# Reading a minibinder interface on a phage gp6-like head-tail connector protein

The surface this binder covers is mostly helical, with methionine, proline and tyrosine side chains lying among asparagines and an arginine. It belongs to the target, a phage gp6-like head-tail connector protein from Eubacteriales. All structures and changes in binding described here are predictions, and none is a measurement.

Target sequence: MEKLLENVKAELGITINDELIDKNITLKINAVKGYLENGGAKIDINNISGETLSCIAIGVNDLLNNKAGETKFSPAFNMLAMQICRR

Starting minibinder, 77 residues: SEAEREARRAEVGFLVVMAANARDRGGEEAAREVFRSAGLSEKLTDQLIEVARKVAEDPEMSDAEILALVQEVLRQN

Computed backbone of the complex, before any changes:
Amino acid sequence: MEKLLENVKAELGITINDELIDKNITLKINAVKGYLENGGAKIDINNISGETLSCIAIGVNDLLNNKAGETKFSPAFNMLAMQICRR
Amino acid sequence: SEAEREARRAEVGFLVVMAANARDRGGEEAAREVFRSAGLSEKLTDQLIEVARKVAEDPEMSDAEILALVQEVLRQN
């Protein structure tokens, strides 16, 4: 998880090292990963492809931009998720 | 708008993939719950269940074919 967290932060341009921010991002990473797994993706967090990393980062960004109580993924996320889940 | 229709098609497209996966694990009722949990009407769920069945039964179906089936269902509703 630590490596995945740092890679997602790098993808999103987040350079801040803060315990509460990092916990929030980690919760969102786990939510996105679970959502992809519900679609059939098999994700090894210790050996993630660049495409899967990009998809997780987009999904985390979508969740970070949602208002409280809202869960809505962008069309870019949904299209990439379909590709990942069907490989 | 066109952008809203494309966004809806992508959203429902992935829901169909989720439902096909759920069907493989827990049958038709598991697939129906995917659509119901996303807030889709029972009428739309009934139509999309047939798409999910086709997707589950044909692993060679392309993403473009899935999206075309989804688009047709959405046009009827």
């Amino acid at each position: 998880m630590e490596k995945l967290l740092e890679n997602v932060k790098a993808e999103l341009g987040i350079t801040i090292n803060d315990e509460l921010i990092d916990k929030n991002i980690t919760l969102k990473i786990n939510a996105v990963k679970g959502y992809l797994e519900n679609g059939g993706a098999k994700i090894d967090i210790n050996n993630i492809s660049g495409e899967t990393l990009s998809c997780i980062a987009i999904g985390v960004n979508d969740l970070l931009n949602n208002k409280a109580g809202e869960t809505k993924f962008s069309p870019a996320f949904n299209m990439l998720a379909m590709q990942i889940c069907r490989r | 708008s066109e952008a809203e229709r494309e966004a809806r098609r992508a959203e429902v497209g992935f829901l169909v993939v989720m439902a096909a996966n759920a069907r493989d694990r827990g049958g038709e009722e598991a697939a129906r719950e995917v659509f119901r949990s996303a807030g889709l009407s029972e009428k739309l769920t009934d139509q999309l269940i047939e798409v999910a069945r086709k997707v589950a039964e044909d692993p060679e179906m392309s993403d473009a074919e899935i999206l075309a089936l989804v688009q047709e269902v959405l046009r009827q509703n």

Binder helix 1 supplies A7, A10, F14, V17, M18 and N21 to the starting interface. Helix 4 adds D63, I66 and L67 around target M82, and the backbone of binder loop residue M61 hydrogen-bonds to target R86. Each mutant is made from, and compared with, the best design so far, called the baseline.

## 1. V55F

Q: What does V55F, in binder helix 3, do?

A: It ranks far worse. Valine grazes target R86, whereas phenylalanine grazes target R87. Target R86 gains a salt bridge with binder D63 but loses its packing with binder V17 and I66, apparently a poor exchange.

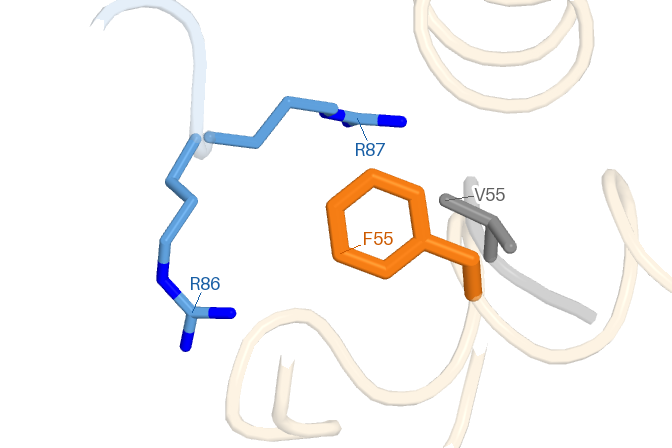
V55F beside target R86 and R87, with the old side chain gray, the new one orange and target residues blue. These views use one predicted model apiece and draw its polar contacts as dashes; a bond that most other predictions lack is treated as absent in the text.

## 2. A7L

Q: How does A7L, early in helix 1, fare?

A: The predicted loss is large. Leucine rests against target P75 just as alanine does, so the contacts leave this result unexplained.

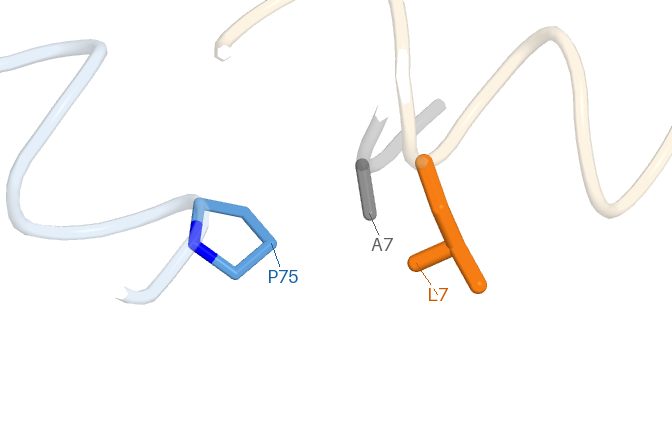
A7L beside target P75.

## 3. F14K

Q: What happens when F14K puts a positive charge in helix 1?

A: Binding is predicted to improve, and this mutant becomes the baseline. Phenylalanine lies against target Y35, G39, N78, A81, M82 and C85. Lysine keeps the packing with Y35, N78 and A81 and adds hydrogen bonds to Y35 and N78, so a carbon chain with a polar tip seems to suit this partly polar patch.

Nearby, binder V17 gains target C85, and binder M18 loses target N38. Binder N21 stops packing against target G39 and trades its hydrogen bond to the N38 backbone for bonds to the backbones of target G39 and C85. These shifts may also contribute.

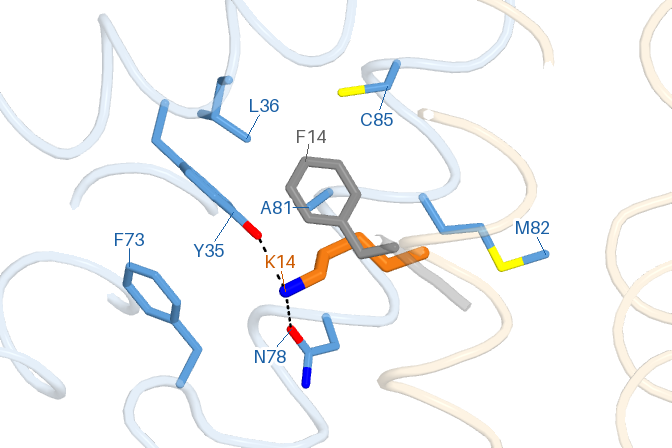
F14K among target Y35, N78, A81, M82 and C85.

## 4. V17F

Q: What is the effect of V17F, in helix 1?

A: It is predicted to impair binding severely. Valine nestles against target M82, C85 and R86, while the mutant cannot be placed reliably on the target. The ring is probably too large for that space.

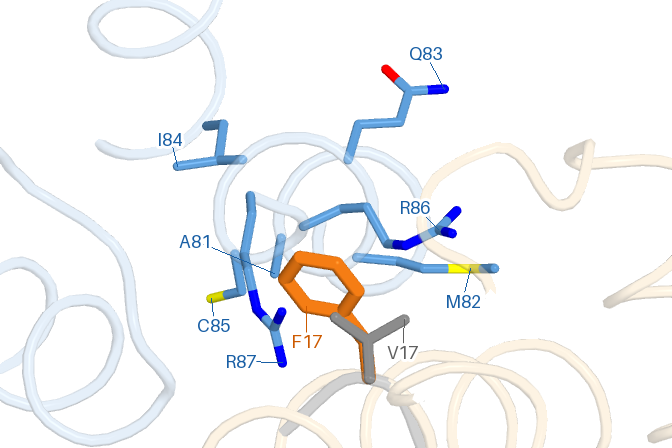
V17F laid onto the baseline pose, near target M82, C85 and R86.

## 5. D63Y

Q: How does D63Y, in helix 4, compare with the baseline?

A: It ranks worse. Tyrosine keeps aspartate's contact with target M82 and reaches target Q83 too. Binder M18 gains target C85, while binder V55 loses its packing against target R86. The added contact evidently does not pay, though the reason is unclear.

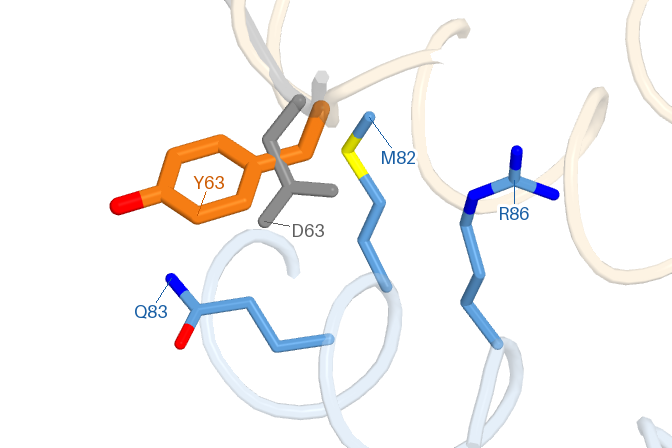
D63Y with target M82, Q83 and R86.

## 6. V17A

Q: What follows from shortening a helix 1 side chain with V17A?

A: Predicted binding is about unchanged, and the baseline keeps valine. Alanine still meets target M82 and R86 but loses C85, which binder M18 picks up, perhaps compensating. Target R86 also loses its packing with binder V55 and its hydrogen bond to the binder's D58 backbone.

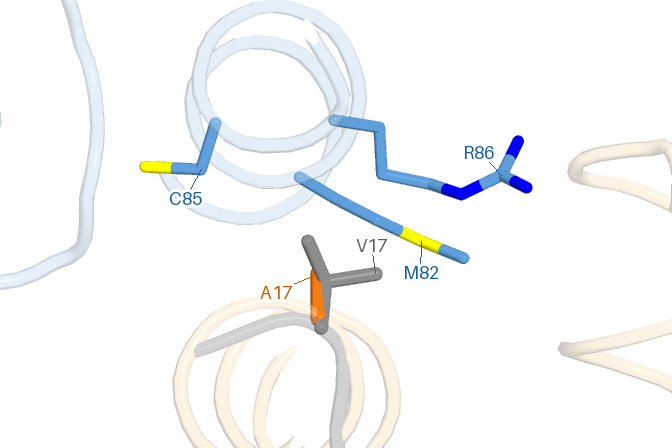
V17A with target M82, C85 and R86.

## 7. V17W

Q: And what about V17W at the same position?

A: This mutant ranks far worse. No dependable bound arrangement emerges, so there are no new contacts to read. Tryptophan presumably overfills the space that valine occupies between target M82, C85 and R86.

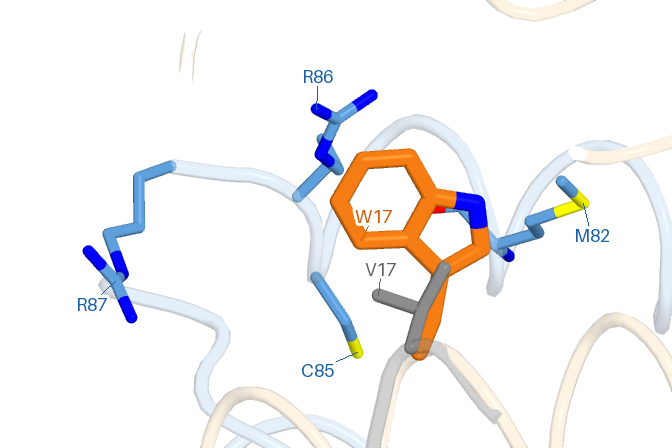
V17W laid onto the baseline pose, near target M82, C85, R86 and R87.

## 8. D63A

Q: What does D63A do in helix 4?

A: The modelled interaction gets stronger, and D63A joins F14K in the baseline. Aspartate packs against target M82, which alanine only brushes. Binder M18 gains target C85, and binder V55 switches from packing against target R86 to hydrogen-bonding it through the V55 backbone.

Tyrosine also removes the charge and brings the M18 contact, yet ranks worse. The benefit may therefore come from a small side chain letting its neighbours settle around target R86.

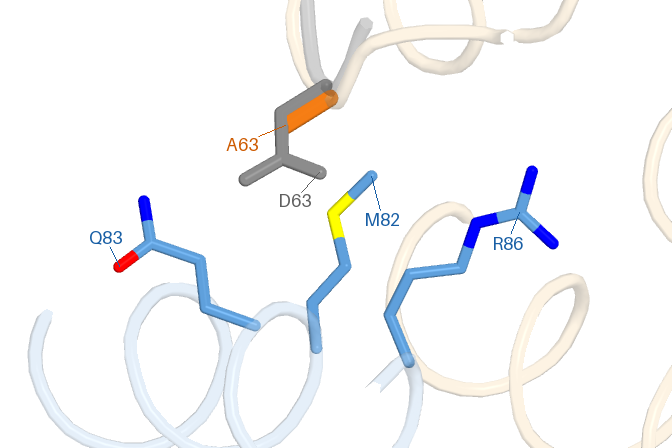
D63A with target M82, Q83 and R86.

## 9. V17E

Q: How does helix 1 take an acidic residue, V17E?

A: The result is a large predicted loss. Valine's packing against target M82, C85 and R86 gives way to an uncertain placement. Although the arginine offers an opposite charge, burying a carboxylate beside methionine and cysteine is probably too costly.

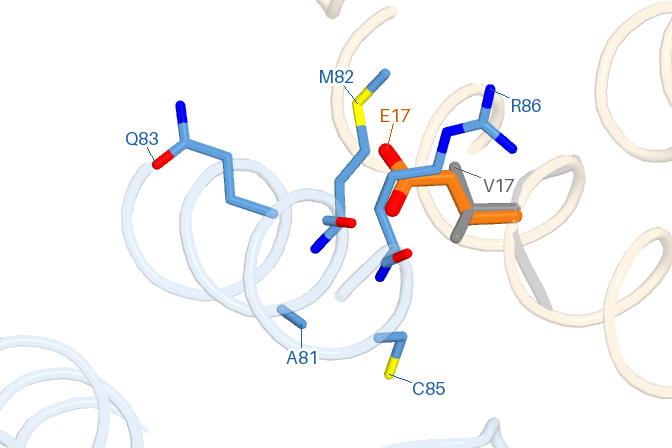
V17E laid onto the baseline pose, near target M82, C85 and R86.

## 10. K14R

Q: What comes of K14R, which keeps the charge at this helix 1 position?

A: The mutant is predicted to bind more weakly. Like lysine, arginine hydrogen-bonds to target Y35 and N78 and packs against both and A81. The contacts do not separate the two, though arginine's broad, flat tip may fit less comfortably.

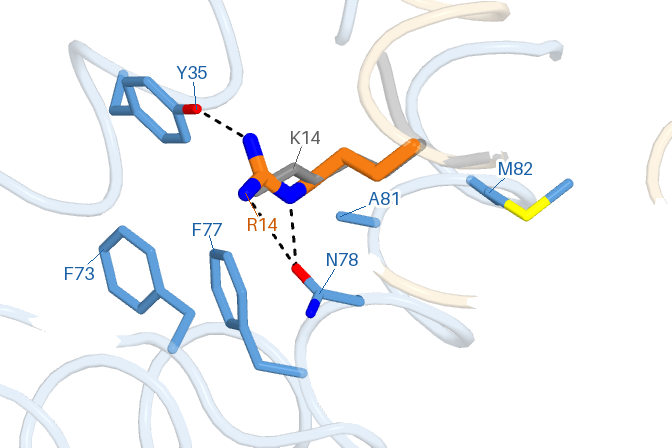
K14R among target Y35, F73, N78 and A81.

## 11. E11P

Q: What happens with E11P, within helix 1?

A: It ranks far worse. Glutamate only skims target N78, proline makes no lasting contact, and the binder sits differently on the target. Proline lacks the backbone NH that helical hydrogen bonding needs, so it may distort the main binding helix.

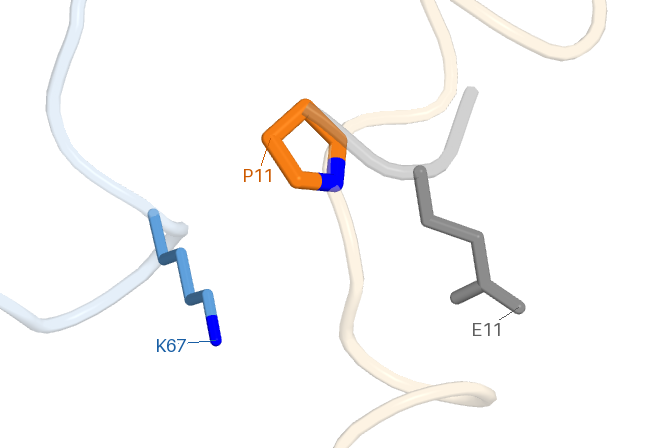
E11P near target K67, with the baseline binder laid onto the mutant's pose.

## 12. G13R

Q: How does G13R, also in helix 1, fare?

A: The modelled interaction gets much weaker. Glycine lies just within reach of target M82, and with arginine the binder has no trustworthy placement. There may be little room for a side chain here.

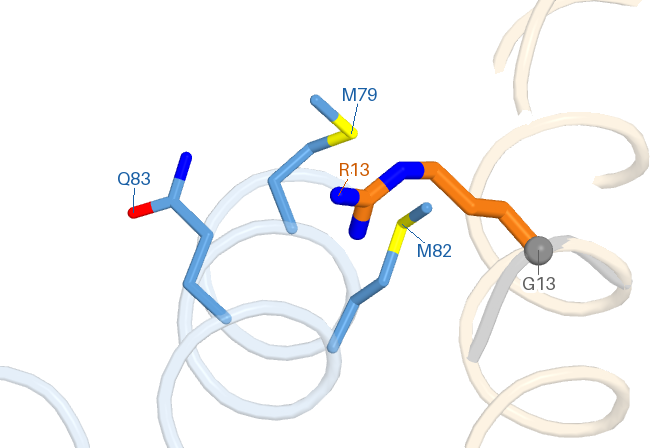
G13R laid onto the baseline pose, near target M79, M82 and Q83.

## 13. K14E

Q: What does reversing a helix 1 charge with K14E do?

A: It is predicted to impair binding greatly. Glutamate retains the packing with target Y35, N78 and A81 and the hydrogen bond to Y35, but loses the bond to N78. Lysine donates hydrogen bonds while a carboxylate only accepts them, which may matter here, as may the charge itself.

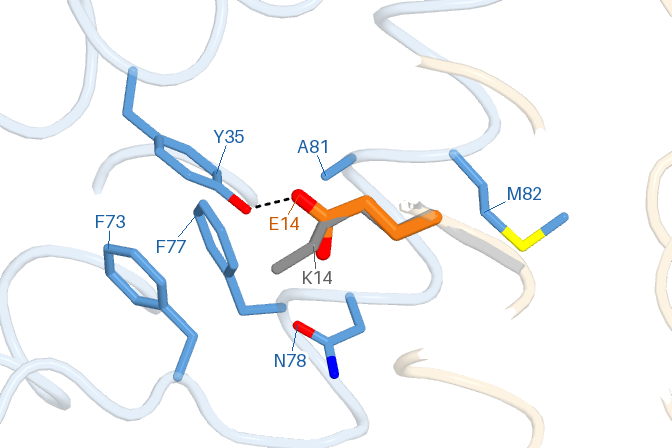
K14E among target Y35, F73, N78 and A81.

## 14. N21K

Q: What is the outcome of N21K, further along helix 1?

A: The predicted loss is large. Asparagine hydrogen-bonds to the backbones of target G39 and C85 and rests against G40. Lysine holds no consistent contact, and the binder changes position. A short amide seems able to bridge these backbone groups in a way that a long amine cannot.

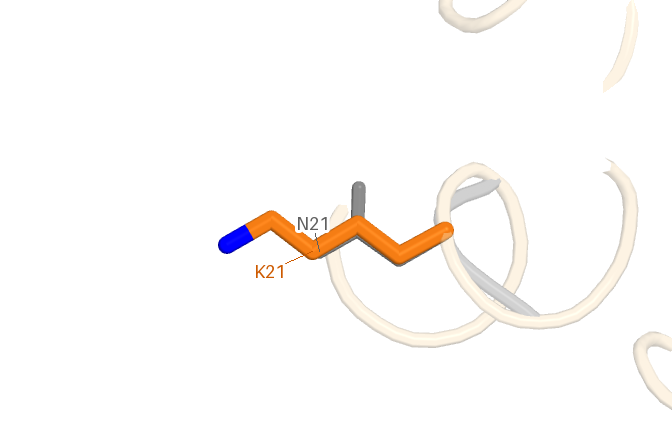
N21K with the baseline binder laid onto the mutant's pose and no target residue near enough to draw.

## 15. V17F

Q: How does V17F fare now that the baseline includes D63A?

A: It again ranks far worse. The model finds no reliable complex to replace the one in which valine meets target M82, C85 and R86. Trimming binder residue 63 apparently makes no room for a ring here.

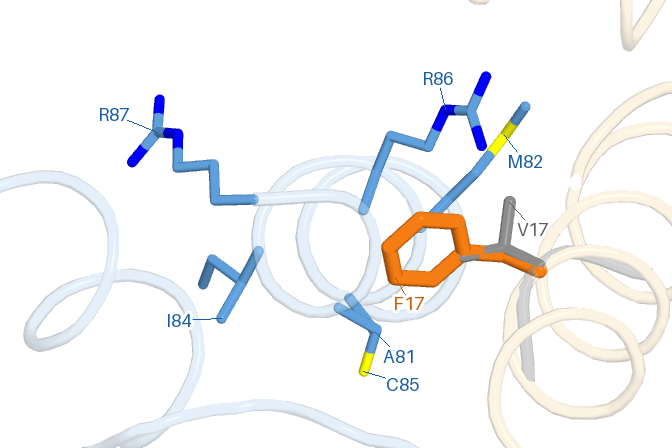
V17F laid onto the baseline pose, near target M82, I84, C85 and R86.

## 16. V17A

Q: And how does V17A fare on this baseline?

A: It is predicted to bind much more weakly. Alanine again keeps target M82 and R86 and loses C85, while binder A7 gains contact with target P75. Binder M18 already touches target C85 in this baseline, so perhaps it has no further compensation to offer. That explanation is tentative, but a mutation that is neutral in one design can clearly be costly in a close relative.

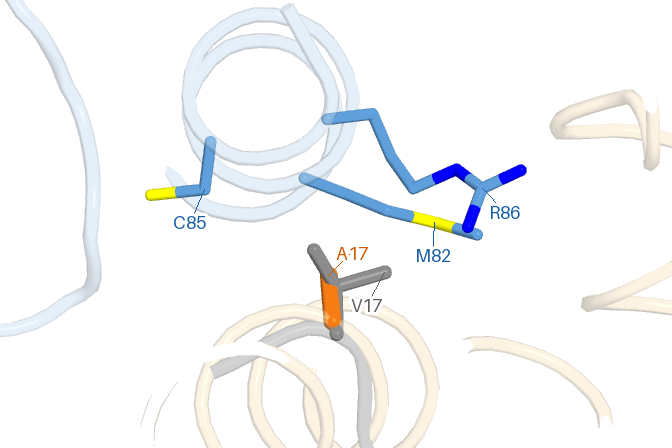
V17A beside target M82, C85 and R86.

## 17. R25Y

Q: What does R25Y do, late in helix 1?

A: It ranks far worse. Arginine hydrogen-bonds to the backbone of target N38, whereas the mutant's position on the target is unresolved. A rigid tyrosine probably cannot reproduce the reach of that flexible donor.

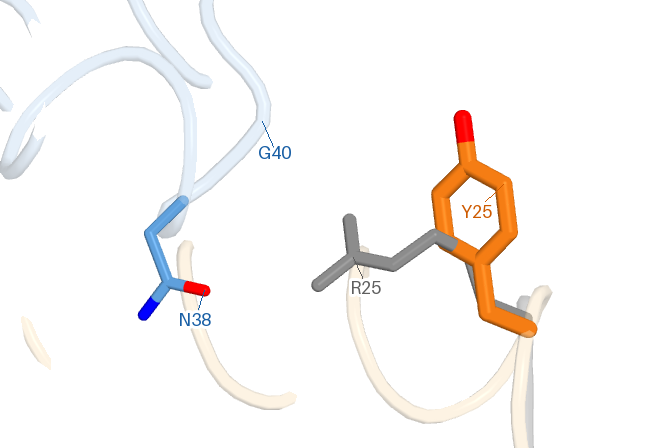
R25Y laid onto the baseline pose, near target N38 and G40.

## 18. M18R

Q: What follows from M18R, in helix 1?

A: The modelled interaction gets far weaker. Methionine lies against target Y35, G39 and C85, and arginine yields no convincing bound structure. Its charged tip is likely a poor substitute for a nonpolar chain in this spot.

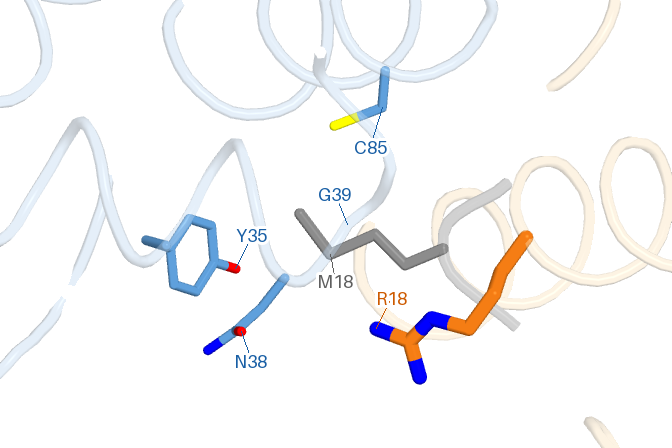
M18R laid onto the baseline pose, near target Y35, N38, G39 and C85.

## 19. G13N

Q: How does G13N, adding a neutral amide to helix 1, compare?

A: It brings a large predicted loss. Glycine makes only glancing contact with target M82, yet the mutant cannot be positioned with any certainty. Since asparagine and arginine both fare badly, crowding is a likelier cause than charge.

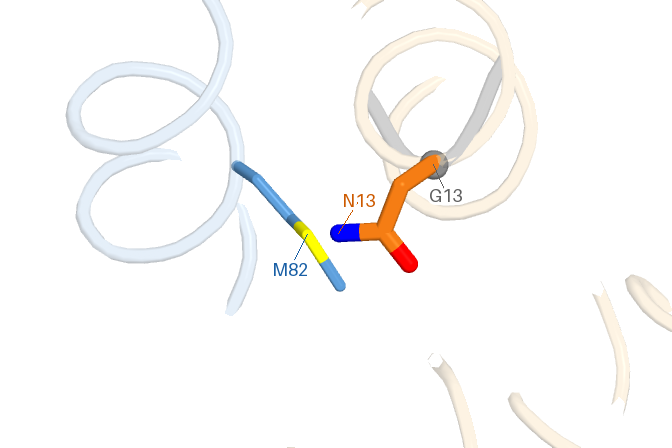
G13N laid onto the baseline pose, near target M82.

## What this target wants from a binder

The best design overall carries F14K and D63A. It ranks better than the start, and its interface is predicted with confidence.

Final sequence: SEAEREARRAEVGKLVVMAANARDRGGEEAAREVFRSAGLSEKLTDQLIEVARKVAEDPEMSAAEILALVQEVLRQN

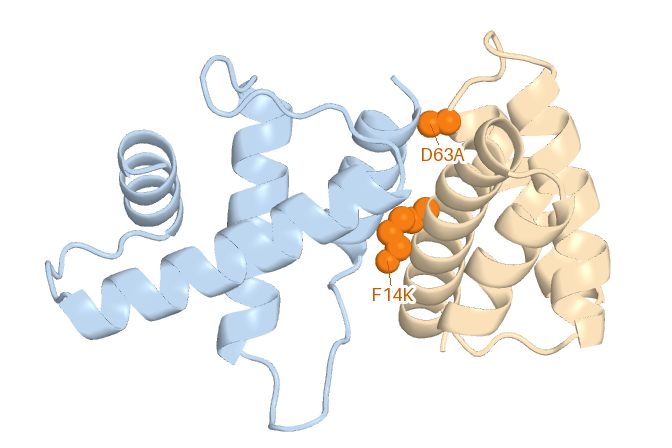
The whole final complex, with the target pale blue, the binder pale orange and the side chains from F14K and D63A as orange spheres.

The predictions favor an interface carried by binder helix 1, mixing nonpolar packing with hydrogen-bond donors. At position 14, lysine does best of the residues tried, bonding to target Y35 and N78. Position 17 suits a compact, nonpolar valine against target M82, C85 and R86, and position 18 a flexible methionine against target Y35, G39 and C85. Binder N21 and R25 supply polar groups that reach the target's backbone.

Around this helix, the backbones of binder V55, D58 and M61 hold target R86, with valine preferred to phenylalanine at 55 and alanine to aspartate or tyrosine at 63. Binder A10, I66 and L67 together cover target P75, M79 and M82, although no mutant tests them.

The predictions argue against aromatic or acidic residues at binder position 17, and against alanine there once D63A is present. They also disfavor arginine or glutamate at 14, arginine at 18, lysine at 21 and tyrosine at 25. Even where contact is light, they favor keeping A7 and G13 small and leaving proline out of position 11.